Antibody mutations against a Rossellomorea DUF3006 protein

A methionine on a helix marks this site on the DUF3006 domain-containing protein from Rossellomorea, with strands and loops supplying the surrounding surface. The binder is an antibody Fv. All structures and binding effects described here come from prediction, not from measurement.

Target sequence (possibly a single domain): MNSGKYTVDQIENGIALLLWREEEEVRKELPVSMFPFKVKEGDIIKVINSGGELKFTQLKEETEAARKKADDLLNKLINKNK

Starting Fv: VH: EVQLVESGGGLVQPGGSLRLSCAASGFFIYLDVIHWVRQAPGKGLEWVASIMPSLDVTSYADSVKGRFTISADTSKNTAYLQMNSLRAEDTAVYYCARQEPDTSSDPGSFRFYWGQGTLVTVSS VL: DIQMTQSPSSLSASVGDRVTITCRASQSTNGPVAWYQQKPGKAPKLLIYSTSNLESGVPSRFSGSRSGTDFTLTISSLQPEDFATYYCQQEGILRLTFGQGTKVEIK

Co-folded model of the target and the binder:
């Protein structure tokens, strides 16, 4: 698992699908309960892999920015189809 | 029932190799963390290596890096510890341990399950 | 590379005594701690996980707590079956750190 930023793409049956933000074809699965914090879809998580030792950090400001960007795009698509 | 059964221990000469197995039942190892922990005679517990198959991540204690390799075969629900270049100080009972996330508690809570251990003796 | 300092290394006690065992994590470490009981020839048995949560089937005389970097296992009234070695373990993902153990012996 590469260090870097991951998006929580989906959560199904307590399993999170993480997409590596550098290359989204890199996908990882782990139980949501493995995180030291609660996660939800759309969250951006920083992973530090130090020789196999993993540290997870929530990136709350980046998560909010990404959600705002997604909402703005959706609103543009809705208005285009009106 | 959750069970972990270690095997493959034995007597080996210094510089030799052994492969330990940890056969798991009652759960699937793909989403869990599996650890090897050893205990030398009369000594405490020492973490050796870990694997999480779903993340394709392994980690090792400094004392074994470059000599030991942890792996998993999810089709056989089994983890392995390949031990090369064995030294007398590697003599220990080797335990396999499962780290399961505890969904009934706060985030980052885990339960641990242990096998009965397998003895590795490195002696001339 | 030991990051958990467990004390005392041994203690003598009588049945009915209150027993306290301490693990000190490095000051940079804030993760939860597990406590194990181990009897000779047996694998470690989980007692406490996530610092203060009692494992299923473990008697209520066992409890865990934290103050800063100090983690404590308490046995409120020692029983004959409690004479064993106790270990603390700092829980990590893909790494574990154990204290050196505390042997609890009959006085």
């Amino acid at each position: 698992m590469n260090s870097g930023k991951y998006t929580v793409d989906q959560i199904e049956n307590g399993i999170a699908l993480l997409l590596w933000r550098e290359e989204e074809e890199v996908r990882k699965e782990l139980p949501v309960s493995m995180f030291p914090f609660k996660v939800k879809e759309g969250d951006i998580i920083k992973v530090i892999n130090s020789g196999g030792e993993l540290k997870f950090t929530q990136l709350k400001e980046e998560t909010e920015a990404a959600r705002k960007k997604a909402d703005d795009l959706l609103n543009k698509l809705i208005n285009k189809n009106k | 029932e959750v069970q972990l059964v270690e095997s493959g221990g034995g007597l080996v000469q210094p510089g030799g190799s052994l492969r330990l197995s940890c056969a798991a039942s009652g759960f699937f190892i793909y989403l869990d963390v599996i650890h090897w922990v050893r205990q030398a005679p009369g000594k405490g517990l020492e973490w050796v290596a870990s694997i999480m198959p779903s993340l394709d991540v392994t980690s090792y204690a400094d004392s074994v890096k470059g000599r030991f390799t942890i792996s998993a075969d999810t089709s056989k629900n089994t983890a392995y510890l390949q031990m090369n270049s064995l030294r007398a100080e590697d003599t220990a009972v080797y335990y396999c341990a499962r780290q399961e996330p505890d969904t009934s508690s706060d985030p980052g809570s885990f339960r641990f399950y242990w096998g009965q251990g397998t003895l590795v003796t490195v002696s001339s | 590379d030991i990051q958990m300092t467990q004390s005392p290394s041994s203690l003598s006690a009588s049945v009915g005594d209150r027993v306290t065992i301490t693990c000190r994590a490095s000051q940079s470490t804030n993760g939860p701690v597990a406590w194990y009981q181990q009897k000779p020839g047996k694998a470690p048995k989980l007692l406490i996980y996530s610092t203060s949560n009692l494992e299923s089937g473990v008697p209520s005389r066992f409890s865990g707590s934290r103050s800063g970097t100090d983690f404590t296992l308490t046995i409120s009234s020692l029983q004959p079956e409690d004479f064993a070695t106790y270990y603390c373990q700092q829980e990590g993902i893909l790494r574990l750190t154990f204290g050196q153990g505390t042997k609890v012996e009959i006085k």

Numbering is sequential along each chain, not an antibody scheme. Binder residues carry VH or VL, and unlabelled residues are the target's. Each candidate is compared with the parent sequence, the best design so far.

1. What does VH Tyr30Lys + VH Gly108Met do? Result: it ranks far worse, and no reliable complex is predicted. In the parent, VH Tyr30 (CDR-H1) hydrogen-bonds to Glu29, while VH Gly108 (CDR-H3) grazes Ser33 and Phe35. Lysine may not reproduce that bond, or methionine may crowd the loop.

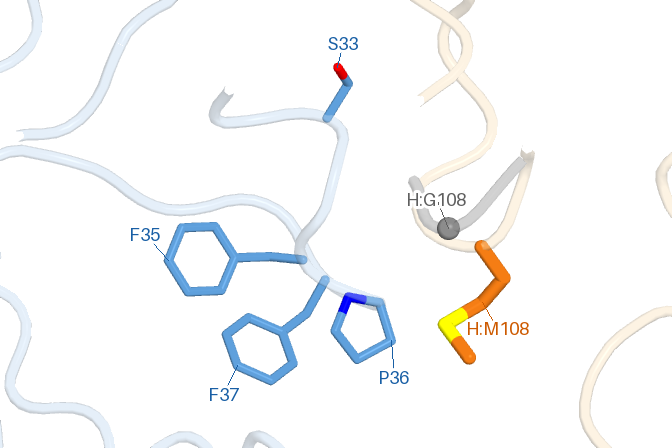
VH Gly108Met overlaid on the parent pose near Ser33 and Phe35, with the old side chain gray, the new one orange and target residues blue. Here and below, any dashes link polar atoms that lie close in one sampled model; some don't hold up in repeat predictions, and the text doesn't count them.

2. How does VH Gly108Leu + VL Ile93Asn fare? Result: it underperforms badly in silico, leaving the pose uncertain. VL Ile93 (CDR-L3) normally rests against Met34, Leu54 and Phe56, a hydrophobic patch ill suited to polar asparagine. Bulk at VH 108 is again an alternative explanation.

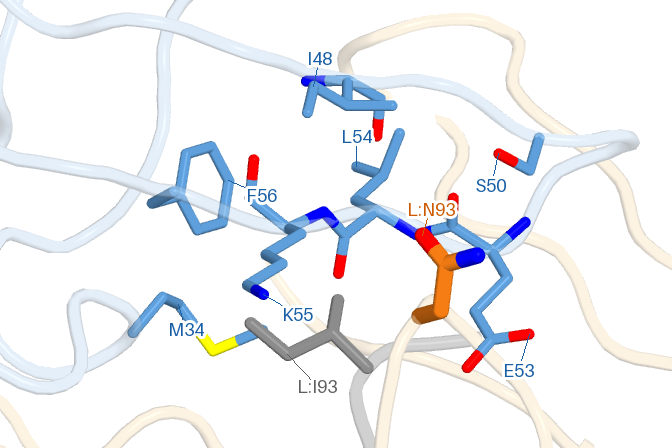
VL Ile93Asn overlaid on the parent pose near Met34, Leu54 and Phe56.

3. What follows from VH Met52Leu + VH Leu55Glu in CDR-H2? Result: the pair is computed to be strongly unfavorable, with no dependable pose. VH Met52 lies against Leu30 and Met34, and VH Leu55 against Met1, Lys28 and Leu30. Glutamate probably brings charge into a largely greasy contact, though branching at VH 52 could also hurt.

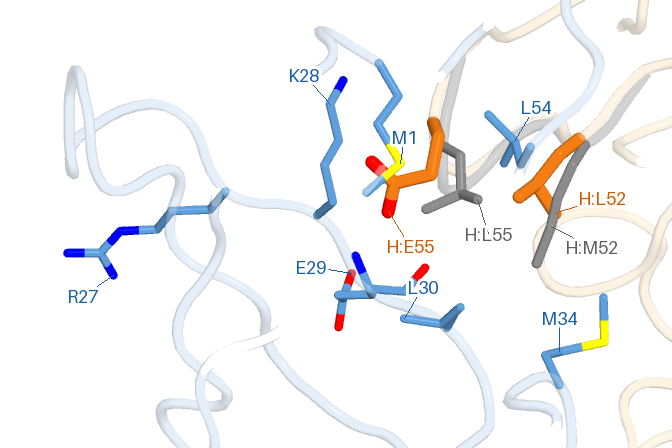
VH Met52Leu + VH Leu55Glu overlaid on the parent pose near Met1, Lys28, Leu30 and Met34.

4. Where does VH Ser59Arg + VL Leu94Ile rank? Result: far worse, without a credible binding mode. Both original residues touch Gly52, and VL Leu94 also meets Leu54. A long arginine may not fit so close to the target backbone, or isoleucine's shape may be at fault.

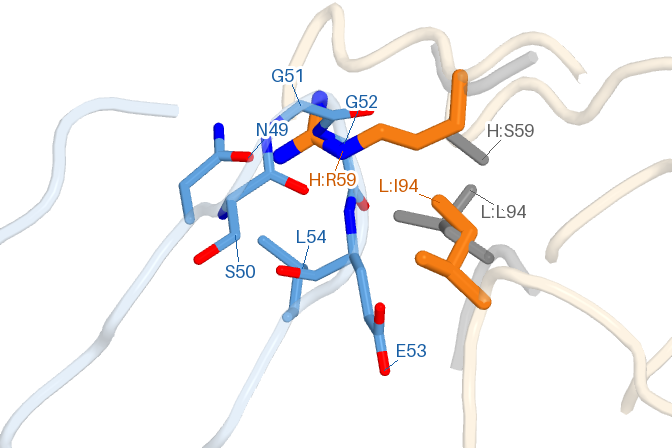
VH Ser59Arg + VL Leu94Ile overlaid on the parent pose near Gly52 and Leu54.

5. What is the effect of VH Phe110Tyr + VL Ile93Leu? Result: it ranks about level, and the parent stays. The tyrosine in CDR-H3 keeps contact with Met34 and adds a hydrogen bond to its backbone. The leucine retains Phe56 but loses Met34 and Leu54, and VH Pro101 leaves Pro31. Gains and losses may cancel.

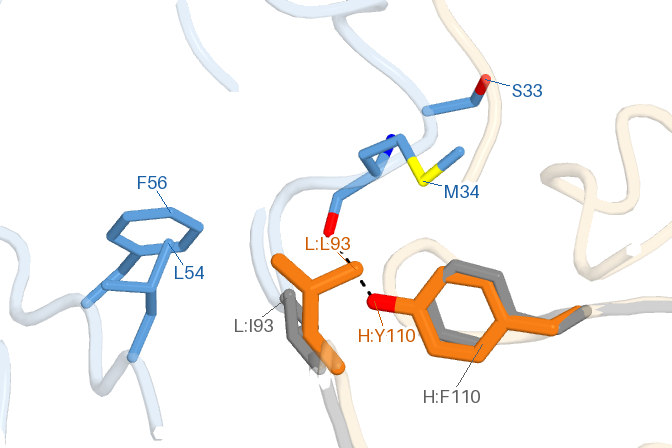
VH Phe110Tyr + VL Ile93Leu near Met34, Leu54 and Phe56.

6. How does VH Asp56Tyr + VL Leu94Glu compare? Result: it is computed to be highly unfavorable, and the pose is unresolved. VH Asp56 only brushes Met1 and Lys28 in the parent. Glutamate at VL 94 would put a charge against Leu54 and near acidic Glu53, a plausible cause, although the bulky tyrosine may contribute.

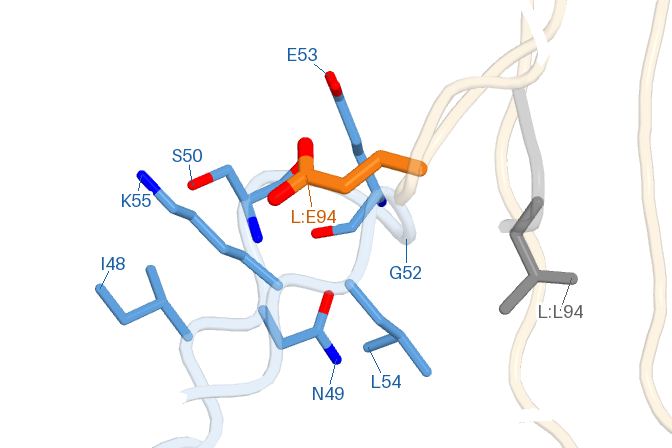
VL Leu94Glu overlaid on the parent pose near Gly52, Glu53 and Leu54.

7. What comes of VH Ile29Leu + VL Leu94Phe? Result: performance in silico is essentially unchanged, so neither mutation is kept. VH 29 has no persistent target contact in either form. The phenylalanine holds Leu54 but releases Gly52, and VL Ile93 loses Leu54. The ring appears tolerated.

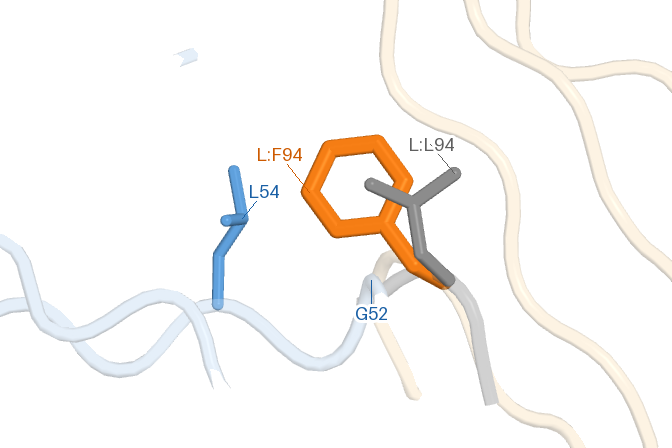
VL Leu94Phe near Gly52 and Leu54.

8. What does VH Asp102Pro + VL Leu94Phe do? Result: it ranks better and becomes the parent sequence. VH Asp102 (CDR-H3) had no lasting contact, whereas proline sits against Ser33 and hydrogen-bonds to it through its backbone. The phenylalanine retains both Gly52 and Leu54. VH Ser54 gains packing with Glu29 and VH Asp56 a backbone bond with Met1, while VH Pro107 leaves Pro36, Phe37 and Lys38. Candidate 7 hints that proline matters more, perhaps by stiffening the loop, but neither mutation is tested alone.

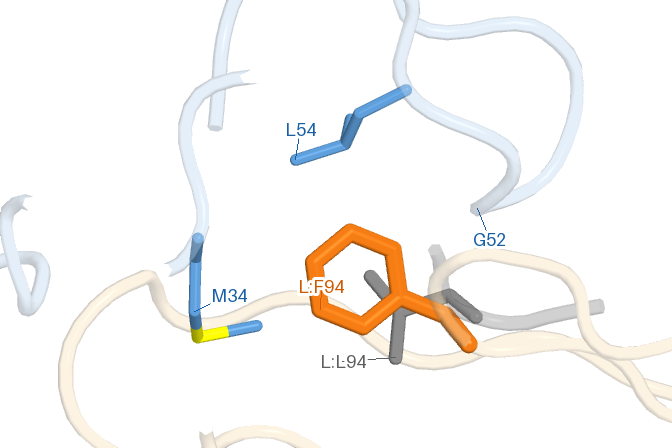
VL Leu94Phe near Met34, Gly52 and Leu54.

9. How does VH Ser54Asn + VL Phe94Leu fare? Result: it underperforms severely in silico, with no trustworthy pose. VH Ser54 fits against Glu29 and hydrogen-bonds to its backbone, a geometry the larger asparagine may spoil. Leucine at VL 94 was compatible with the starting complex, making asparagine the likelier cause.

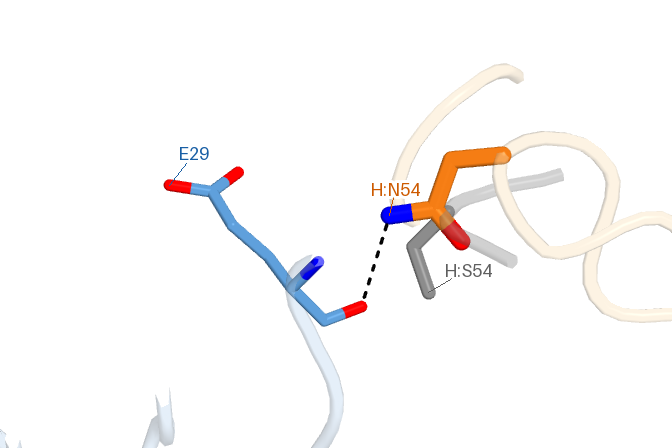
VH Ser54Asn beside Glu29.

10. Where does VH Leu55Ile + VL Phe94Asn rank? Result: worse than the parent. Isoleucine preserves the contacts with Met1, Lys28 and Leu30. Asparagine trades packing on Gly52 and Leu54 for a hydrogen bond to the Gly52 backbone, and VH Leu31 loses Glu29. The new bond probably does not repay the lost hydrophobic contact.

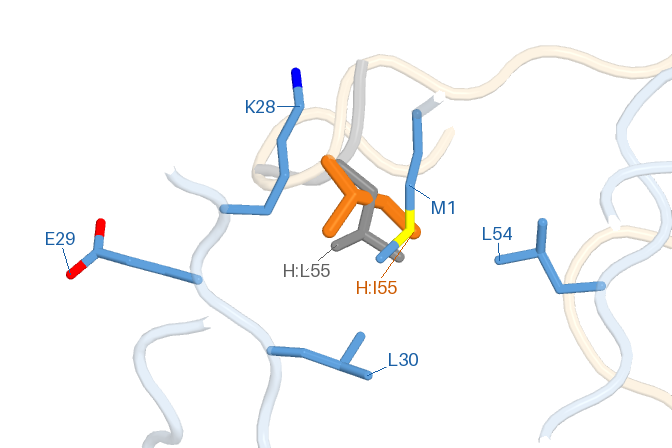
VH Leu55Ile near Met1, Lys28 and Leu30.

11. What is the effect of VH Arg111Val + VL Asn30Asp? Result: the pair is computed to be unfavorable. Neither position, in CDR-H3 and CDR-L1 respectively, steadily touches the target before or after. Yet VH Leu31 loses Pro31, VH Met52 loses Leu30 and VH Leu55 loses Lys28. Direct contacts do not explain this; altered loop support or charge might.

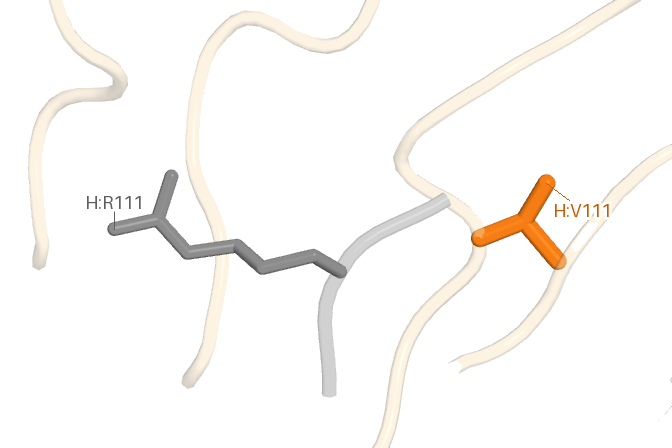
VH Arg111Val with the old binder overlaid on the new pose, and no target residue near enough to draw.

12. How does VH Leu55Glu + VH Asp56Tyr compare? Result: it ranks far worse, and no convincing complex emerges. Both parent residues form backbone bonds with Met1, and the leucine also packs against Met1, Lys28 and Leu30. Lost hydrophobic packing or added bulk could be responsible. Each mutation also appears in an earlier low-ranking pair, so the blame remains unassigned.

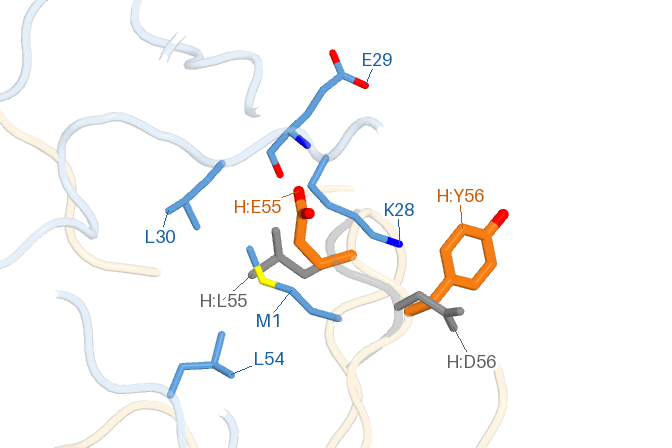
VH Leu55Glu + VH Asp56Tyr overlaid on the parent pose near Met1, Lys28 and Leu30.

13. What follows from VH Asp56Ser + VH Phe110Asn? Result: it underperforms by a wide margin in silico, with the pose in doubt. Asparagine removes the ring that covers Met34, which tyrosine preserved in candidate 5. Serine could in principle keep the backbone bond to Met1, but gives up a negative charge near Lys28. Either loss may matter.

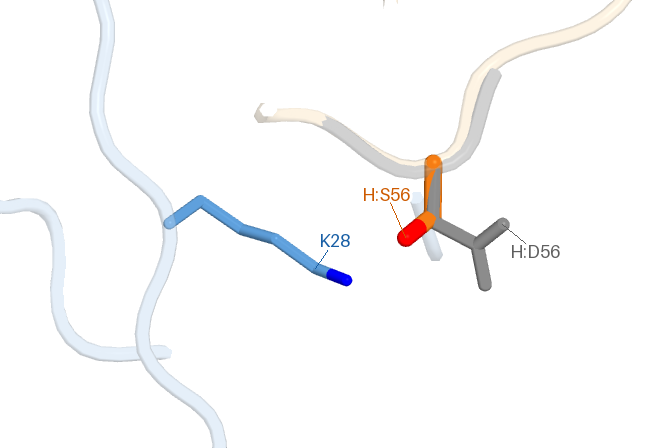
VH Asp56Ser overlaid on the parent pose near Lys28.

14. What does VH Ser59Gly + VL Arg95Asn do? Result: it is computed to be very unfavorable, and its placement is uncertain. Glycine removes the side chain that meets Gly52 and may loosen the backbone. Asparagine cannot form the salt bridge that VL Arg95 (CDR-L3) makes with Glu53. The two effects cannot be separated.

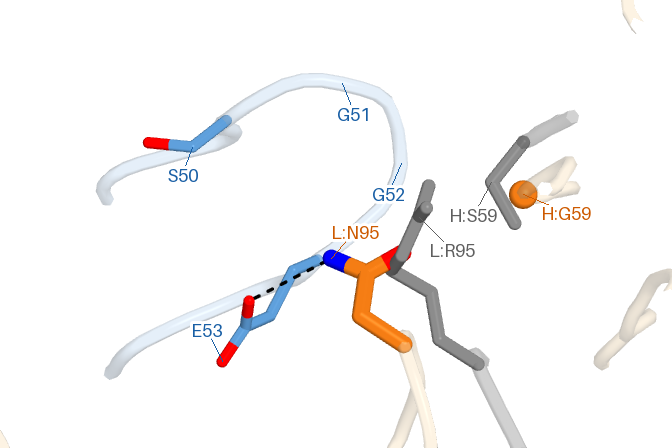
VH Ser59Gly + VL Arg95Asn near Gly52 and Glu53.

15. How does VH Pro101Phe + VL Ile93Leu fare? Result: it outperforms the parent in silico, and both mutations carry forward. Phenylalanine in CDR-H3 meets Pro31 and Met34, as proline did, but offers more nonpolar surface. Leucine packs against Met34 and Phe56, where isoleucine had come to only graze Met34. VH Pro107 regains Pro36 and Phe37, and VH Gly108 bonds backbone to backbone with Ser33. VH Pro102 loses its packing on Ser33, and VH Phe110 on Met34. Better overall coverage of the helix may explain the gain.

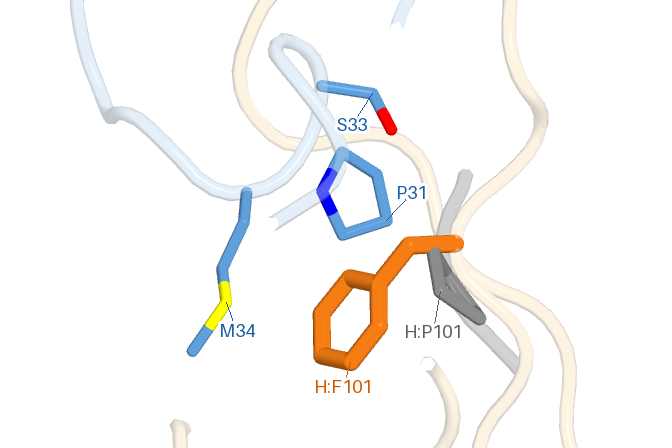
VH Pro101Phe near Pro31, Ser33 and Met34.

16. Where does VH Thr103Ile + VL Arg95Ile rank? Result: better, so it replaces the parent. VH 103 (CDR-H3) still touches Gly14, now with a wholly nonpolar side chain. VL Ile95 gives up the salt bridge to Glu53 but keeps packing there and adds a hydrogen bond through its backbone. VL Leu93 gains a similar bond to Glu53 and contact with Leu54. VH Ser59 bonds to the Gly52 backbone, while VH Val57 leaves Gly52. The salt bridge thus seems dispensable, perhaps because CDR-L3 seats more closely.

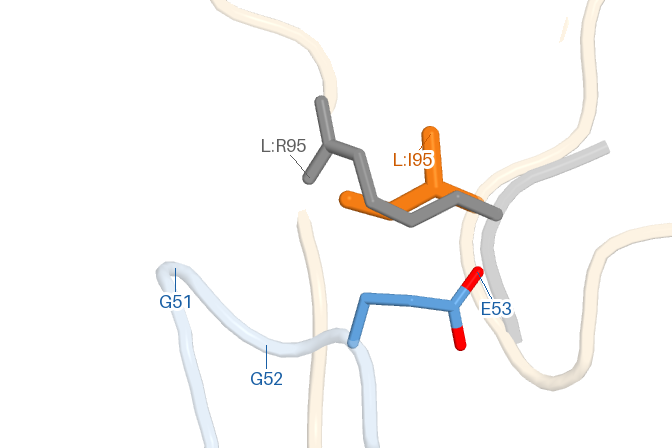
VL Arg95Ile near Gly52 and Glu53.

Candidate 16 is the best design overall, ranking far better than the start with a confidently predicted interface. It carries VH Pro101Phe + VH Asp102Pro + VH Thr103Ile and VL Ile93Leu + VL Leu94Phe + VL Arg95Ile.

Final Fv: VH: EVQLVESGGGLVQPGGSLRLSCAASGFFIYLDVIHWVRQAPGKGLEWVASIMPSLDVTSYADSVKGRFTISADTSKNTAYLQMNSLRAEDTAVYYCARQEFPISSDPGSFRFYWGQGTLVTVSS VL: DIQMTQSPSSLSASVGDRVTITCRASQSTNGPVAWYQQKPGKAPKLLIYSTSNLESGVPSRFSGSRSGTDFTLTISSLQPEDFATYYCQQEGLFILTFGQGTKVEIK

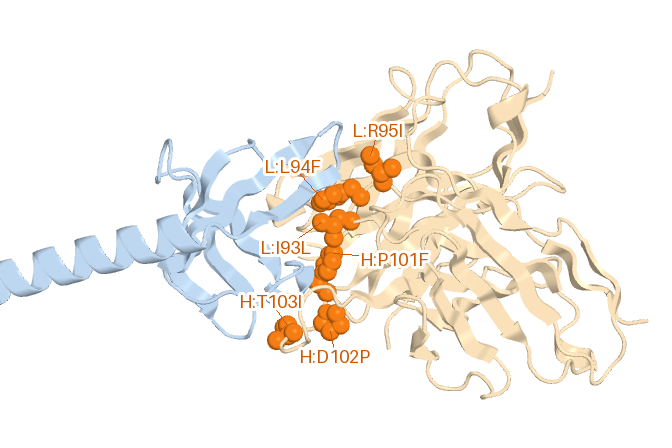
The final complex, with the target pale blue, the binder pale orange and side chains that differ from the start as orange spheres.

The predictions favor hydrophobic side chains around Met34, supplied by VH Met52, VH Leu55, VH Phe101, VL Leu93 and VL Phe94. The VL pair also covers Leu54, with VL Leu93 reaching Phe56. Along Lys28 to Pro31, the model pairs nonpolar VH Leu31 and VH Leu55 with hydrogen bonds to Glu29 from VH Tyr30 and VH Ser54. Backbone bonds complete the fit: VH 55 and 56 to Met1, VH Pro102, VH Gly108 and VH Ser109 to Ser33, and VL 93 to 95 to Glu53.

Because every mutation comes paired, the cautions are inferences. The predictions favor keeping serine at VH 54 and 59, aspartate at VH 56, glycine at VH 108 and a ring at VH 110. They argue against polar or charged replacements at VH 55, VL 93 and VL 94, and against assuming that residues outside the interface are free to change.